How do you grip a protein surface where greasy and charged groups sit side by side? The site considered here, on a NADAR domain-containing protein from Alphaproteobacteria, mixes tryptophans, aliphatic side chains and arginines across loops flanked by helices. A binder has to cover the nonpolar parts without leaving polar groups buried and unpartnered. Ours is a 117-residue nanobody.

The target sequence: MAVSTIITEADLPLAASFEGFHPFIKGVFSQWHPTPFAIDGLSFHTAEQWMMFAKARLFADDQQADLILATPDPATQKRLGQRVQNFDQATWDASKINIVYAGNRAKFEQNEGAYRQLKSTSGLMLVEANPRDWIWGAGLAIDDPCLSQPQEWRGVNLLGRILTKVRSDLS

The starting nanobody: EVQLVESGGGLVQPGGSLTLSCAASGFTISSNNLAWYRQAPGKKRELVAPINVGGSRYYMDSVKGRFTISRDNAKNSVYLQMNSLRAEDTAVYYCAALDVQLGSVSWGQGTLVTVSS

Folding the sequences together gives this model.
């Protein structure tokens, strides 16, 4: 499936458009959950592996890209991605939404069980419960009742919004 | 145009203090969650101290008790008071404004803090 449009923050759904929310910390919505998929003839074990691989490629670090592909362990994938050479924050920030979207689209499109779980959240915005991540998550712990009250969120829930868009685009 | 401009960085000895300031223009911070992040060479950008619209704040463990975040909505500014500075606090410090309702994040250009004898 060819993706002809670069996904940016402006393409992502906003919390104000939803009356209900689906918080998560683990399972199929997690970047670390084992869910195999392929992009451009390469196989990935997790969305994290794709993300770290794409980051290495973005900065032309082929050695780290090869090391990331060689490990199924998401903690190791993340540590290898932190070692990517020539890293530039602005370049990463400009690309990270599209990268994470592409990985999750492939993941849910190619895995029927994960797709069914994603589809079962129809009508709700997915919310990553992470008290220490104000960019990707809502900045709240999984047991915080404020996860259903976006005016009380601390973070912008970028991952939850990306997953919500993937759900819409696959429907 | 939305801008965040950090100031107050510099060279300081271990045990010293600095106050970082971040002035916003092109928008009013009163509806934003605000935060200081830092990025040391070769490391990822990390959340140091956030403060939400209602004034609730927390701190990463390594700075707790030494750093204080504050906001002044009337001056459209956010501050980071850094006391008892250590070599590991050396980093470029960035302020960020997060509008949860609009789903936007604005970043400053950063101010360098070097803690060295």
């Amino acid at each position: 499936m060819a993706v002809s449009t670069i996904i940016t923050e402006a393409d992502l759904p906003l919390a104000a458009s939803f009356e209900g929310f689906h918080p998560f910390i683990k399972g199929v919505f997690s970047q670390w959950h084992p869910t195999p998929f392929a992009i451009d003839g390469l196989s990935f074990h997790t969305a994290e592996q794709w993300m770290m691989f794409a980051k290495a490629r973005l900065f032309a670090d082929d050695q780290q890209a090869d090391l990331i592909l060689a490990t199924p362990d998401p903690a190791t994938q993340k540590r290898l991605g932190q070692r990517v050479q020539n890293f530039d924050q602005a370049t990463w920030d400009a690309s990270k939404i599209n990268i994470v979207y592409a990985g999750n689209r492939a993941k849910f499109e190619q895995n029927e069980g994960a797709y069914r779980q994603l589809k079962s959240t129809s009508g709700l915005m997915l919310v990553e419960a992470n008290p220490r991540d104000w960019i990707w998550g809502a900045g709240l712990a999984i047991d915080d009742p404020c996860l259903s009250q976006p005016q009380e969120w601390r973070g912008v829930n970028l991952l939850g919004r990306i997953l919500t868009k993937v759900r819409s685009d696959l429907s | 145009e939305v801008q965040l401009v950090e100031s107050g960085g510099g060279l300081v000895q271990p045990g010293g203090s600095l106050t970082l300031s971040c002035a916003a223009s092109g928008f009013t911070i009163s509806s934003n969650n605000l935060a200081w992040y830092r990025q040391a060479p070769g490391k990822k950008r990390e959340l140091v101290a956030p403060i939400n619209v209602g004034g609730s704040r927390y701190y990463m463990d390594s700075v707790k008790g030494r750093f204080t975040i504050s906001r002044d909505n009337a001056k459209n500014s956010v501050y980071l008071q850094m006391n008892s500075l250590r070599a590991e606090d050396t980093a470029v410090y960035y302020c960020a404004a997060l509008d949860v309702q609009l789903g936007s994040v604005s970043w400053g250009q950063g101010t360098l803090v070097t803690v060295s004898s």

Numbering runs sequentially along each chain, without an antibody scheme. Every structure and binding effect here is a computed estimate that only experiments could confirm. Each trial makes a swap in the baseline, meaning the best design so far.

Q: The binder's Pro50, in CDR2, rests against the target's Trp134. Does P50V reduce the binder's predicted affinity?

A: Yes, predicted affinity seems to fall sharply, and proline stays. The variant has no reliable pose to inspect. Valine is also small and nonpolar, so proline's ring shape or backbone constraint may be what counts.

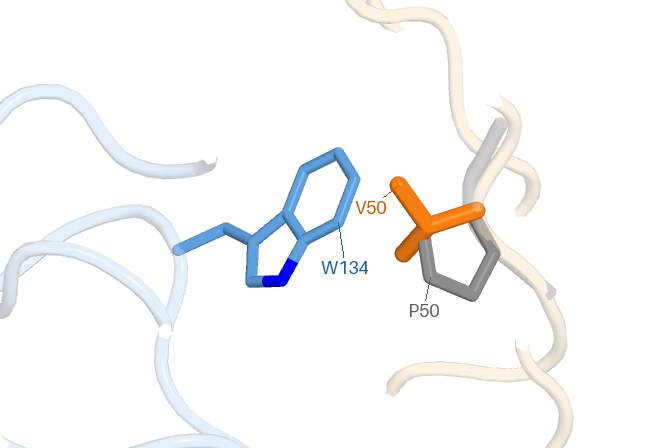
P50V laid onto the baseline's pose, with the old side chain in gray, the new one in orange and the target's Trp134 in blue. The close-ups each come from a single predicted structure, whose polar contacts are dashed; the description keeps to bonds found in a majority of the models.

Q: Asn33, in the binder's CDR1, hydrogen-bonds to the backbone of the target's Trp153 and Arg154. Is N33D expected to enhance affinity or reduce it?

A: It is expected to reduce it, so Asn33 remains. The new contacts are uncertain, but aspartate keeps asparagine's size while giving up its hydrogen-bond donor, which the target's backbone may need.

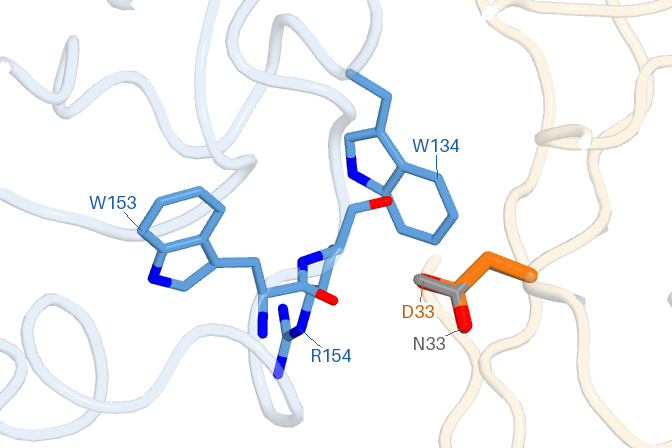
N33D laid onto the baseline's pose, beside the target's Trp134, Trp153 and Arg154.

Q: In CDR3, the binder's Val100 sits against the target's Trp153. Does V100Y leave modelled affinity intact?

A: No, modelled affinity drops steeply, and the swap is discarded. No trustworthy complex emerges. Tyrosine's ring is plausibly too large for the space valine fills.

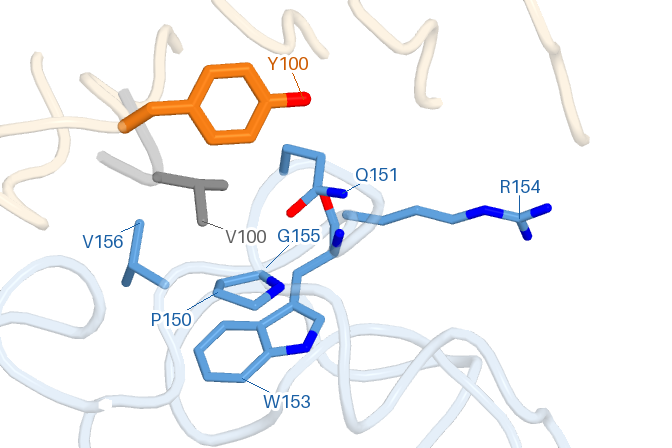
V100Y laid onto the baseline's pose, near the target's Pro150, Gln151 and Trp153.

Q: P50F puts an aromatic ring where the binder's proline meets the target's Trp134. Does this variant retain less predicted affinity than the baseline?

A: Yes, it is predicted to retain far less, and it cannot be placed with confidence. Stacking on tryptophan sounds attractive, but phenylalanine probably does not fit where the compact proline does. Pro50 stays.

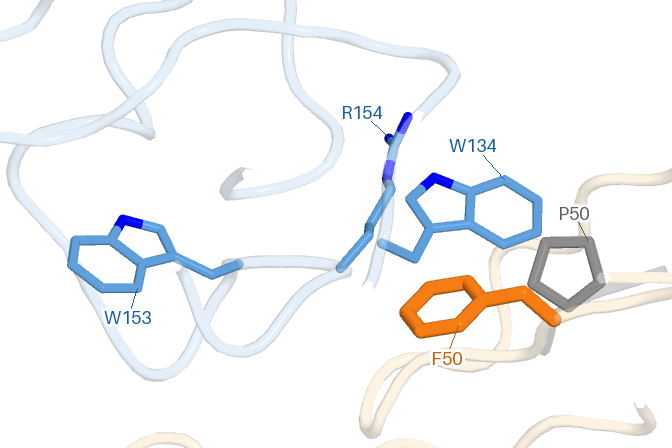
P50F with the target's Trp134, Trp153 and Arg154.

Q: The binder's Tyr58, in CDR2, only grazes the target's Pro131, Arg132 and Arg154. What does Y58D do to computed affinity?

A: It raises computed affinity, and Y58D joins the baseline. Asp58 forms a salt bridge with the target's Arg154. A carboxylate likely suits this arginine-rich edge better than a loosely engaged aromatic ring.

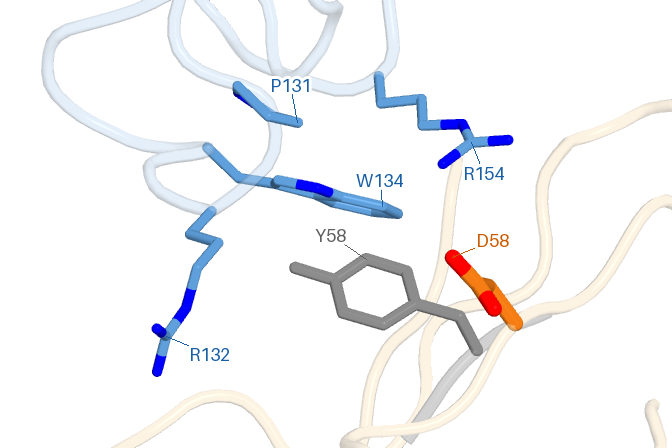
Y58D with the target's Pro131, Arg132, Trp134 and Arg154.

Q: Leu98, in the binder's CDR3, nestles against the target's Trp134 and Val156. Does L98V do anything to predicted binding at all?

A: Yes, it greatly weakens predicted binding, so leucine is kept. The bound arrangement is uncertain. Valine is a carbon shorter and branches nearer the backbone, so it may fail to reach both partners.

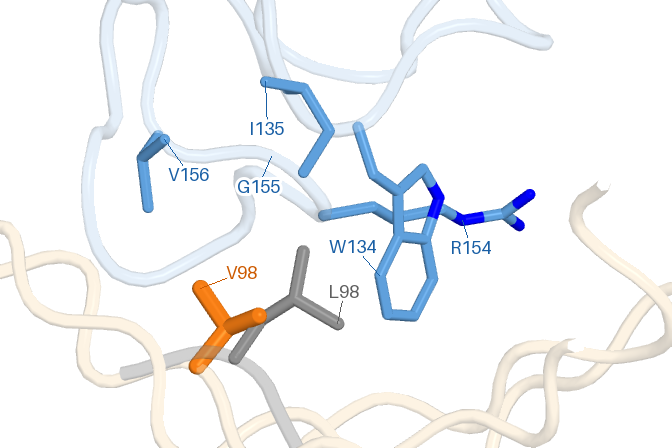
L98V with the target's Trp134, Ile135 and Val156.

Q: The binder's Leu102, also in CDR3, brushes the target's Glu9 and Leu14. Does L102R reduce modelled affinity?

A: No, modelled affinity seems to increase, and L102R is carried forward with Y58D. Arg102 makes only glancing contact with the target's Leu14 and shows no salt bridge, so the contacts do not explain the gain.

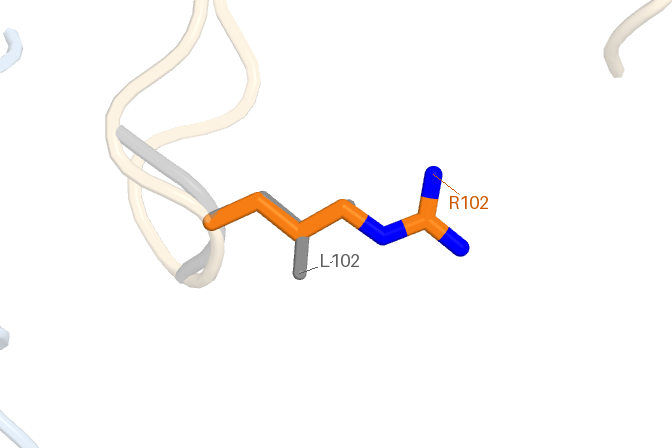
L102R, with no target residue close enough to be drawn.

Q: Next door, the binder's Gly103 uses its backbone to hydrogen-bond with the target's Arg161. Is G103P expected to enhance affinity or reduce it?

A: A large reduction is expected, and glycine stays. There is no dependable pose, but proline restricts the backbone and may rule out the CDR3 shape that presents this hydrogen bond.

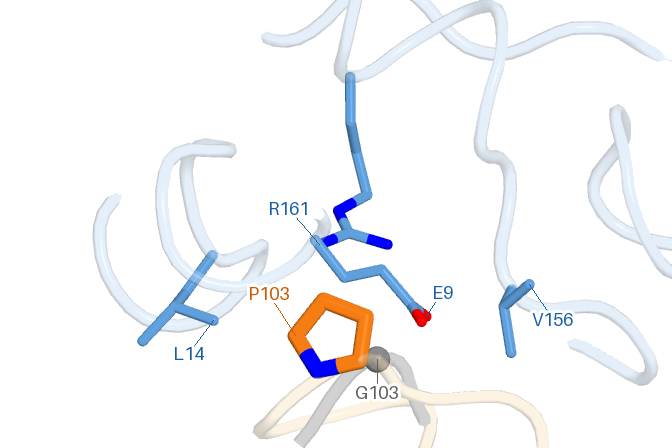
G103P with the target's Glu9, Leu14, Val156 and Arg161.

Q: G103R gives that same glycine, the partner of the target's Arg161, a long, positive side chain. Does it leave predicted affinity intact?

A: No, predicted affinity drops heavily, with no convincing placement, and the baseline stands. Repulsion from Arg161 could contribute. Since proline also fares badly, the simpler inference is that this spot needs glycine's small size or backbone freedom.

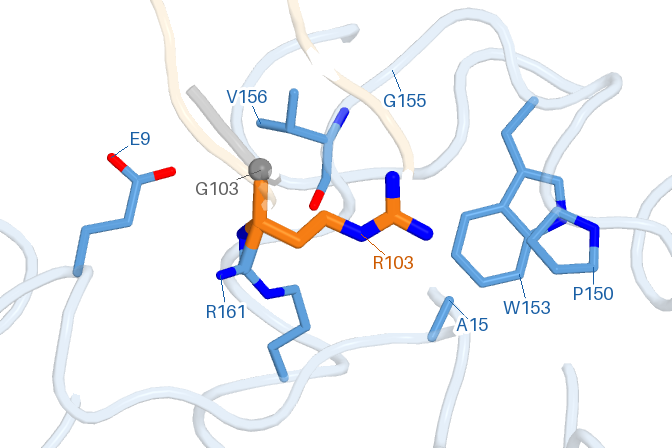
G103R with the target's Glu9, Trp153, Val156 and Arg161.

Q: V100T trades a methyl for a hydroxyl where the binder's valine touches the target's Trp153. Does this variant retain less computed affinity than the baseline?

A: Yes, it is computed to retain less, so Val100 remains. Thr100 still lies against Trp153 and also meets the target's Gly155. With the shape nearly unchanged, the likely cost is placing a polar group in a nonpolar contact.

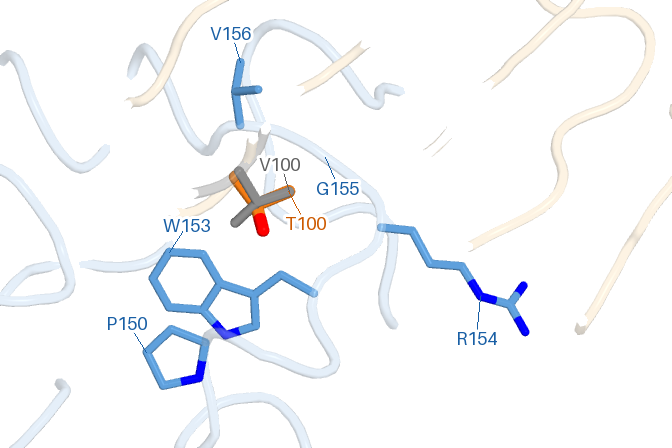
V100T with the target's Trp153, Gly155 and Val156.

Q: P50M puts a flexible, nonpolar chain in place of the binder's ring against the target's Trp134. What does it do to predicted affinity?

A: It lowers predicted affinity, though less severely than valine or phenylalanine, and is not kept. Met50 contacts the target's Trp134 and Arg154. Flexibility may let methionine adapt to the space without reproducing proline's fit or rigidity.

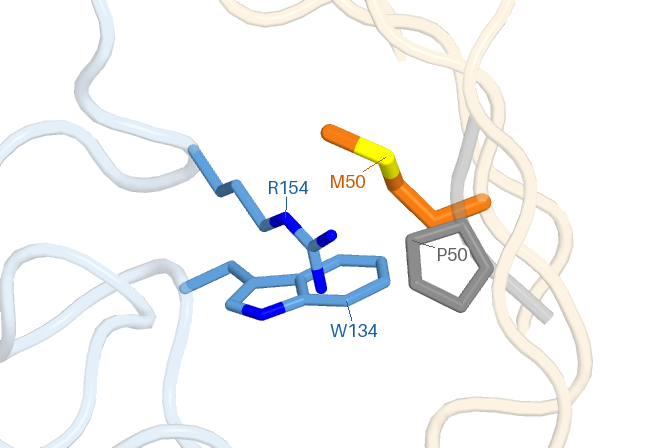
P50M with the target's Trp134 and Arg154.

Q: The binder's Ile51, in CDR2, has only marginal contact with the target's Trp134. Does I51M do anything to modelled binding at all?

A: Yes, it strengthens modelled binding and enters the baseline. Met51 is just as peripheral, but the binder's Asp58 gains a salt bridge and a backbone hydrogen bond with the target's Arg132. The benefit may be indirect, through a small shift in how CDR2 sits.

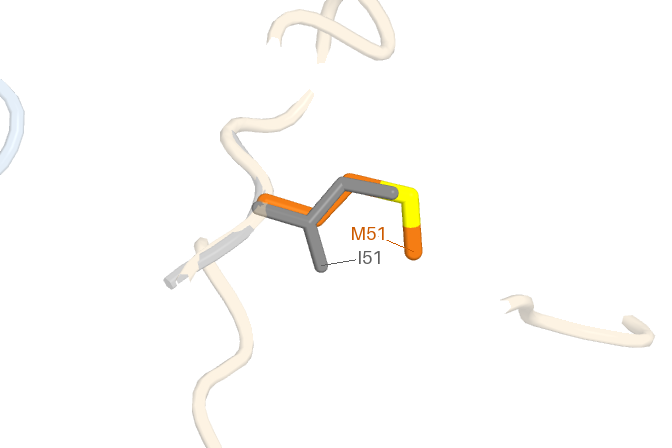
I51M, with no target residue near enough to be drawn.

Q: The binder's Asn33 now leans on the target's Trp134 while still bonding to the backbone of Trp153 and Arg154. Does N33E reduce predicted affinity?

A: Yes, predicted affinity seems to decrease greatly, and asparagine stays. The variant finds no reliable binding position. Like aspartate, glutamate brings a charge and lacks the amide donor, and its extra length may worsen the mismatch.

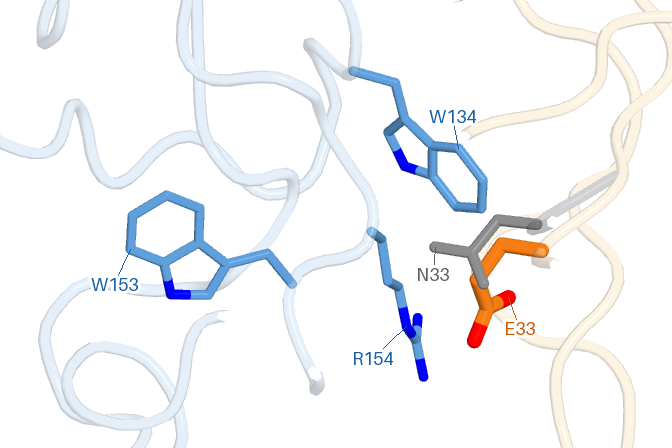
N33E with the target's Trp134, Trp153 and Arg154.

Q: Asn52, in the binder's CDR2, skims the target's Trp134 and Arg154. Is N52T expected to enhance affinity or reduce it?

A: It is expected to enhance it, and N52T is added to the baseline. Thr52 settles against Arg154. Arginine has a hydrocarbon stem as well as a charged tip, and threonine's methyl group may offer it a better packing surface.

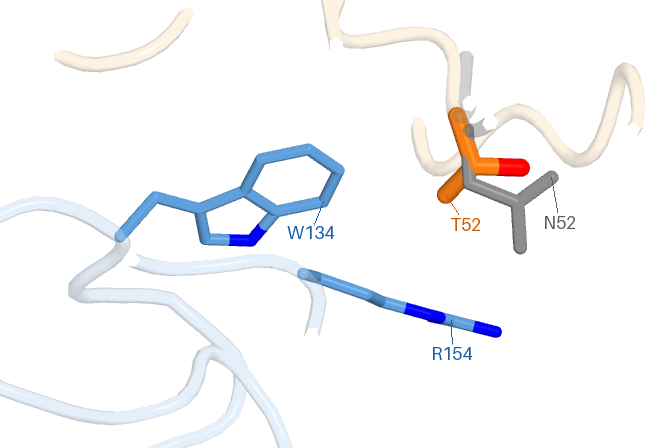
N52T with the target's Trp134 and Arg154.

Q: V100W installs a tryptophan where the binder's valine meets the target's Trp153. Does it leave computed affinity intact?

A: No, computed affinity falls a long way, so valine is retained. Trp100 contacts the target's Pro150 and Gln151 instead of Trp153. Elsewhere, the binder's Leu47 and Asp58 lose their backbone hydrogen bonds with the target's Arg132, and Leu47 stops packing against it. Excess bulk probably displaces the binder, which would also fit the tyrosine result.

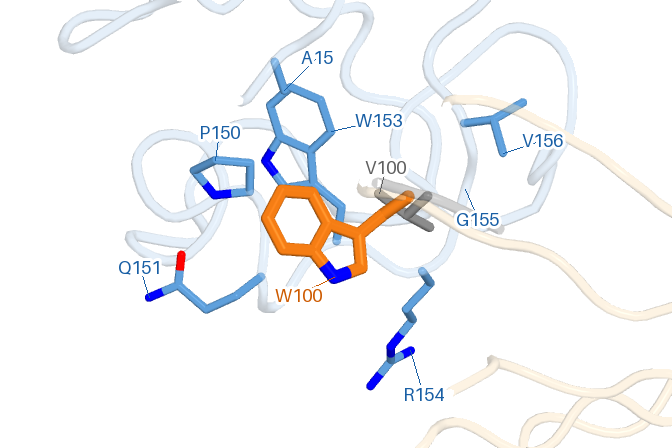
V100W with the target's Pro150, Gln151 and Trp153.

Q: The binder's Ser56, in CDR2, lies just within reach of the target's Arg154. Does the S56N variant retain less predicted affinity than the baseline?

A: No, it is predicted to retain about the same, and the baseline keeps serine. Asn56 engages Arg154 just as faintly, which suggests that either small polar residue serves at this fringe.

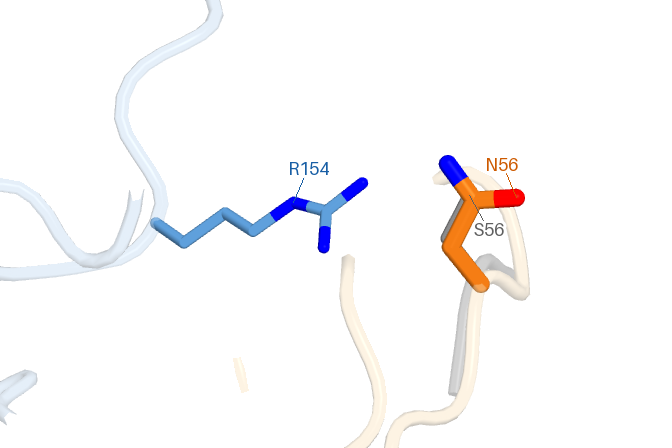
S56N with the target's Arg154.

The best design overall carries I51M/N52T/Y58D/L102R. It ranks far above the start in predicted binding, and its interface is modelled with confidence.

Its sequence: EVQLVESGGGLVQPGGSLTLSCAASGFTISSNNLAWYRQAPGKKRELVAPMTVGGSRDYMDSVKGRFTISRDNAKNSVYLQMNSLRAEDTAVYYCAALDVQRGSVSWGQGTLVTVSS

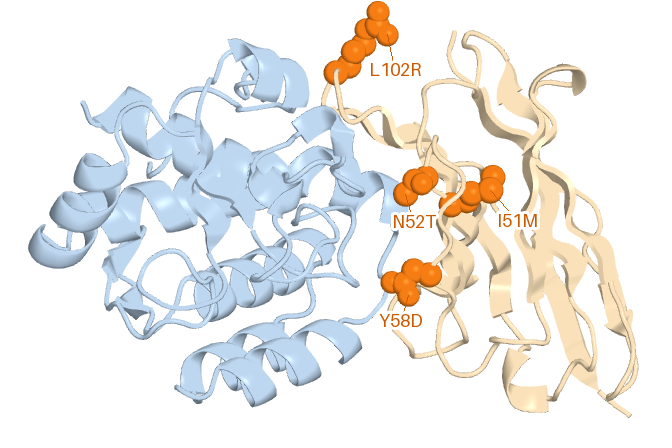
The whole final complex, with the target in pale blue, the binder in pale orange and the side chains that differ from the start as orange spheres.

So what does this target want? The predictions favor a closely fitted nonpolar core: the binder's Pro50 on the target's Trp134, Leu98 on Trp134 and Val156, and Val100 on Trp153. The binder's Leu47, Val105 and Trp107 extend that packing, though no trial tests them. The predictions also favor a neutral amide at binder position 33, facing the target's backbone, and glycine at 103, whose backbone bonds to the target's Arg161.

Around that core, they favor threonine at binder position 52, against the target's Arg154, and aspartate at 58, which pairs with Arg154 when introduced and with Arg132 in the final model. The binder's Met51 and Arg102 are preferred too, though their direct contacts do not show why.

The swaps to avoid, on these predictions, are acidic residues at 33, a shorter side chain at 98, aromatic bulk or a hydroxyl at 100, and replacements for Pro50 or Gly103. The room for improvement lies at lightly engaged positions around the rim, with the fit of the core preserved.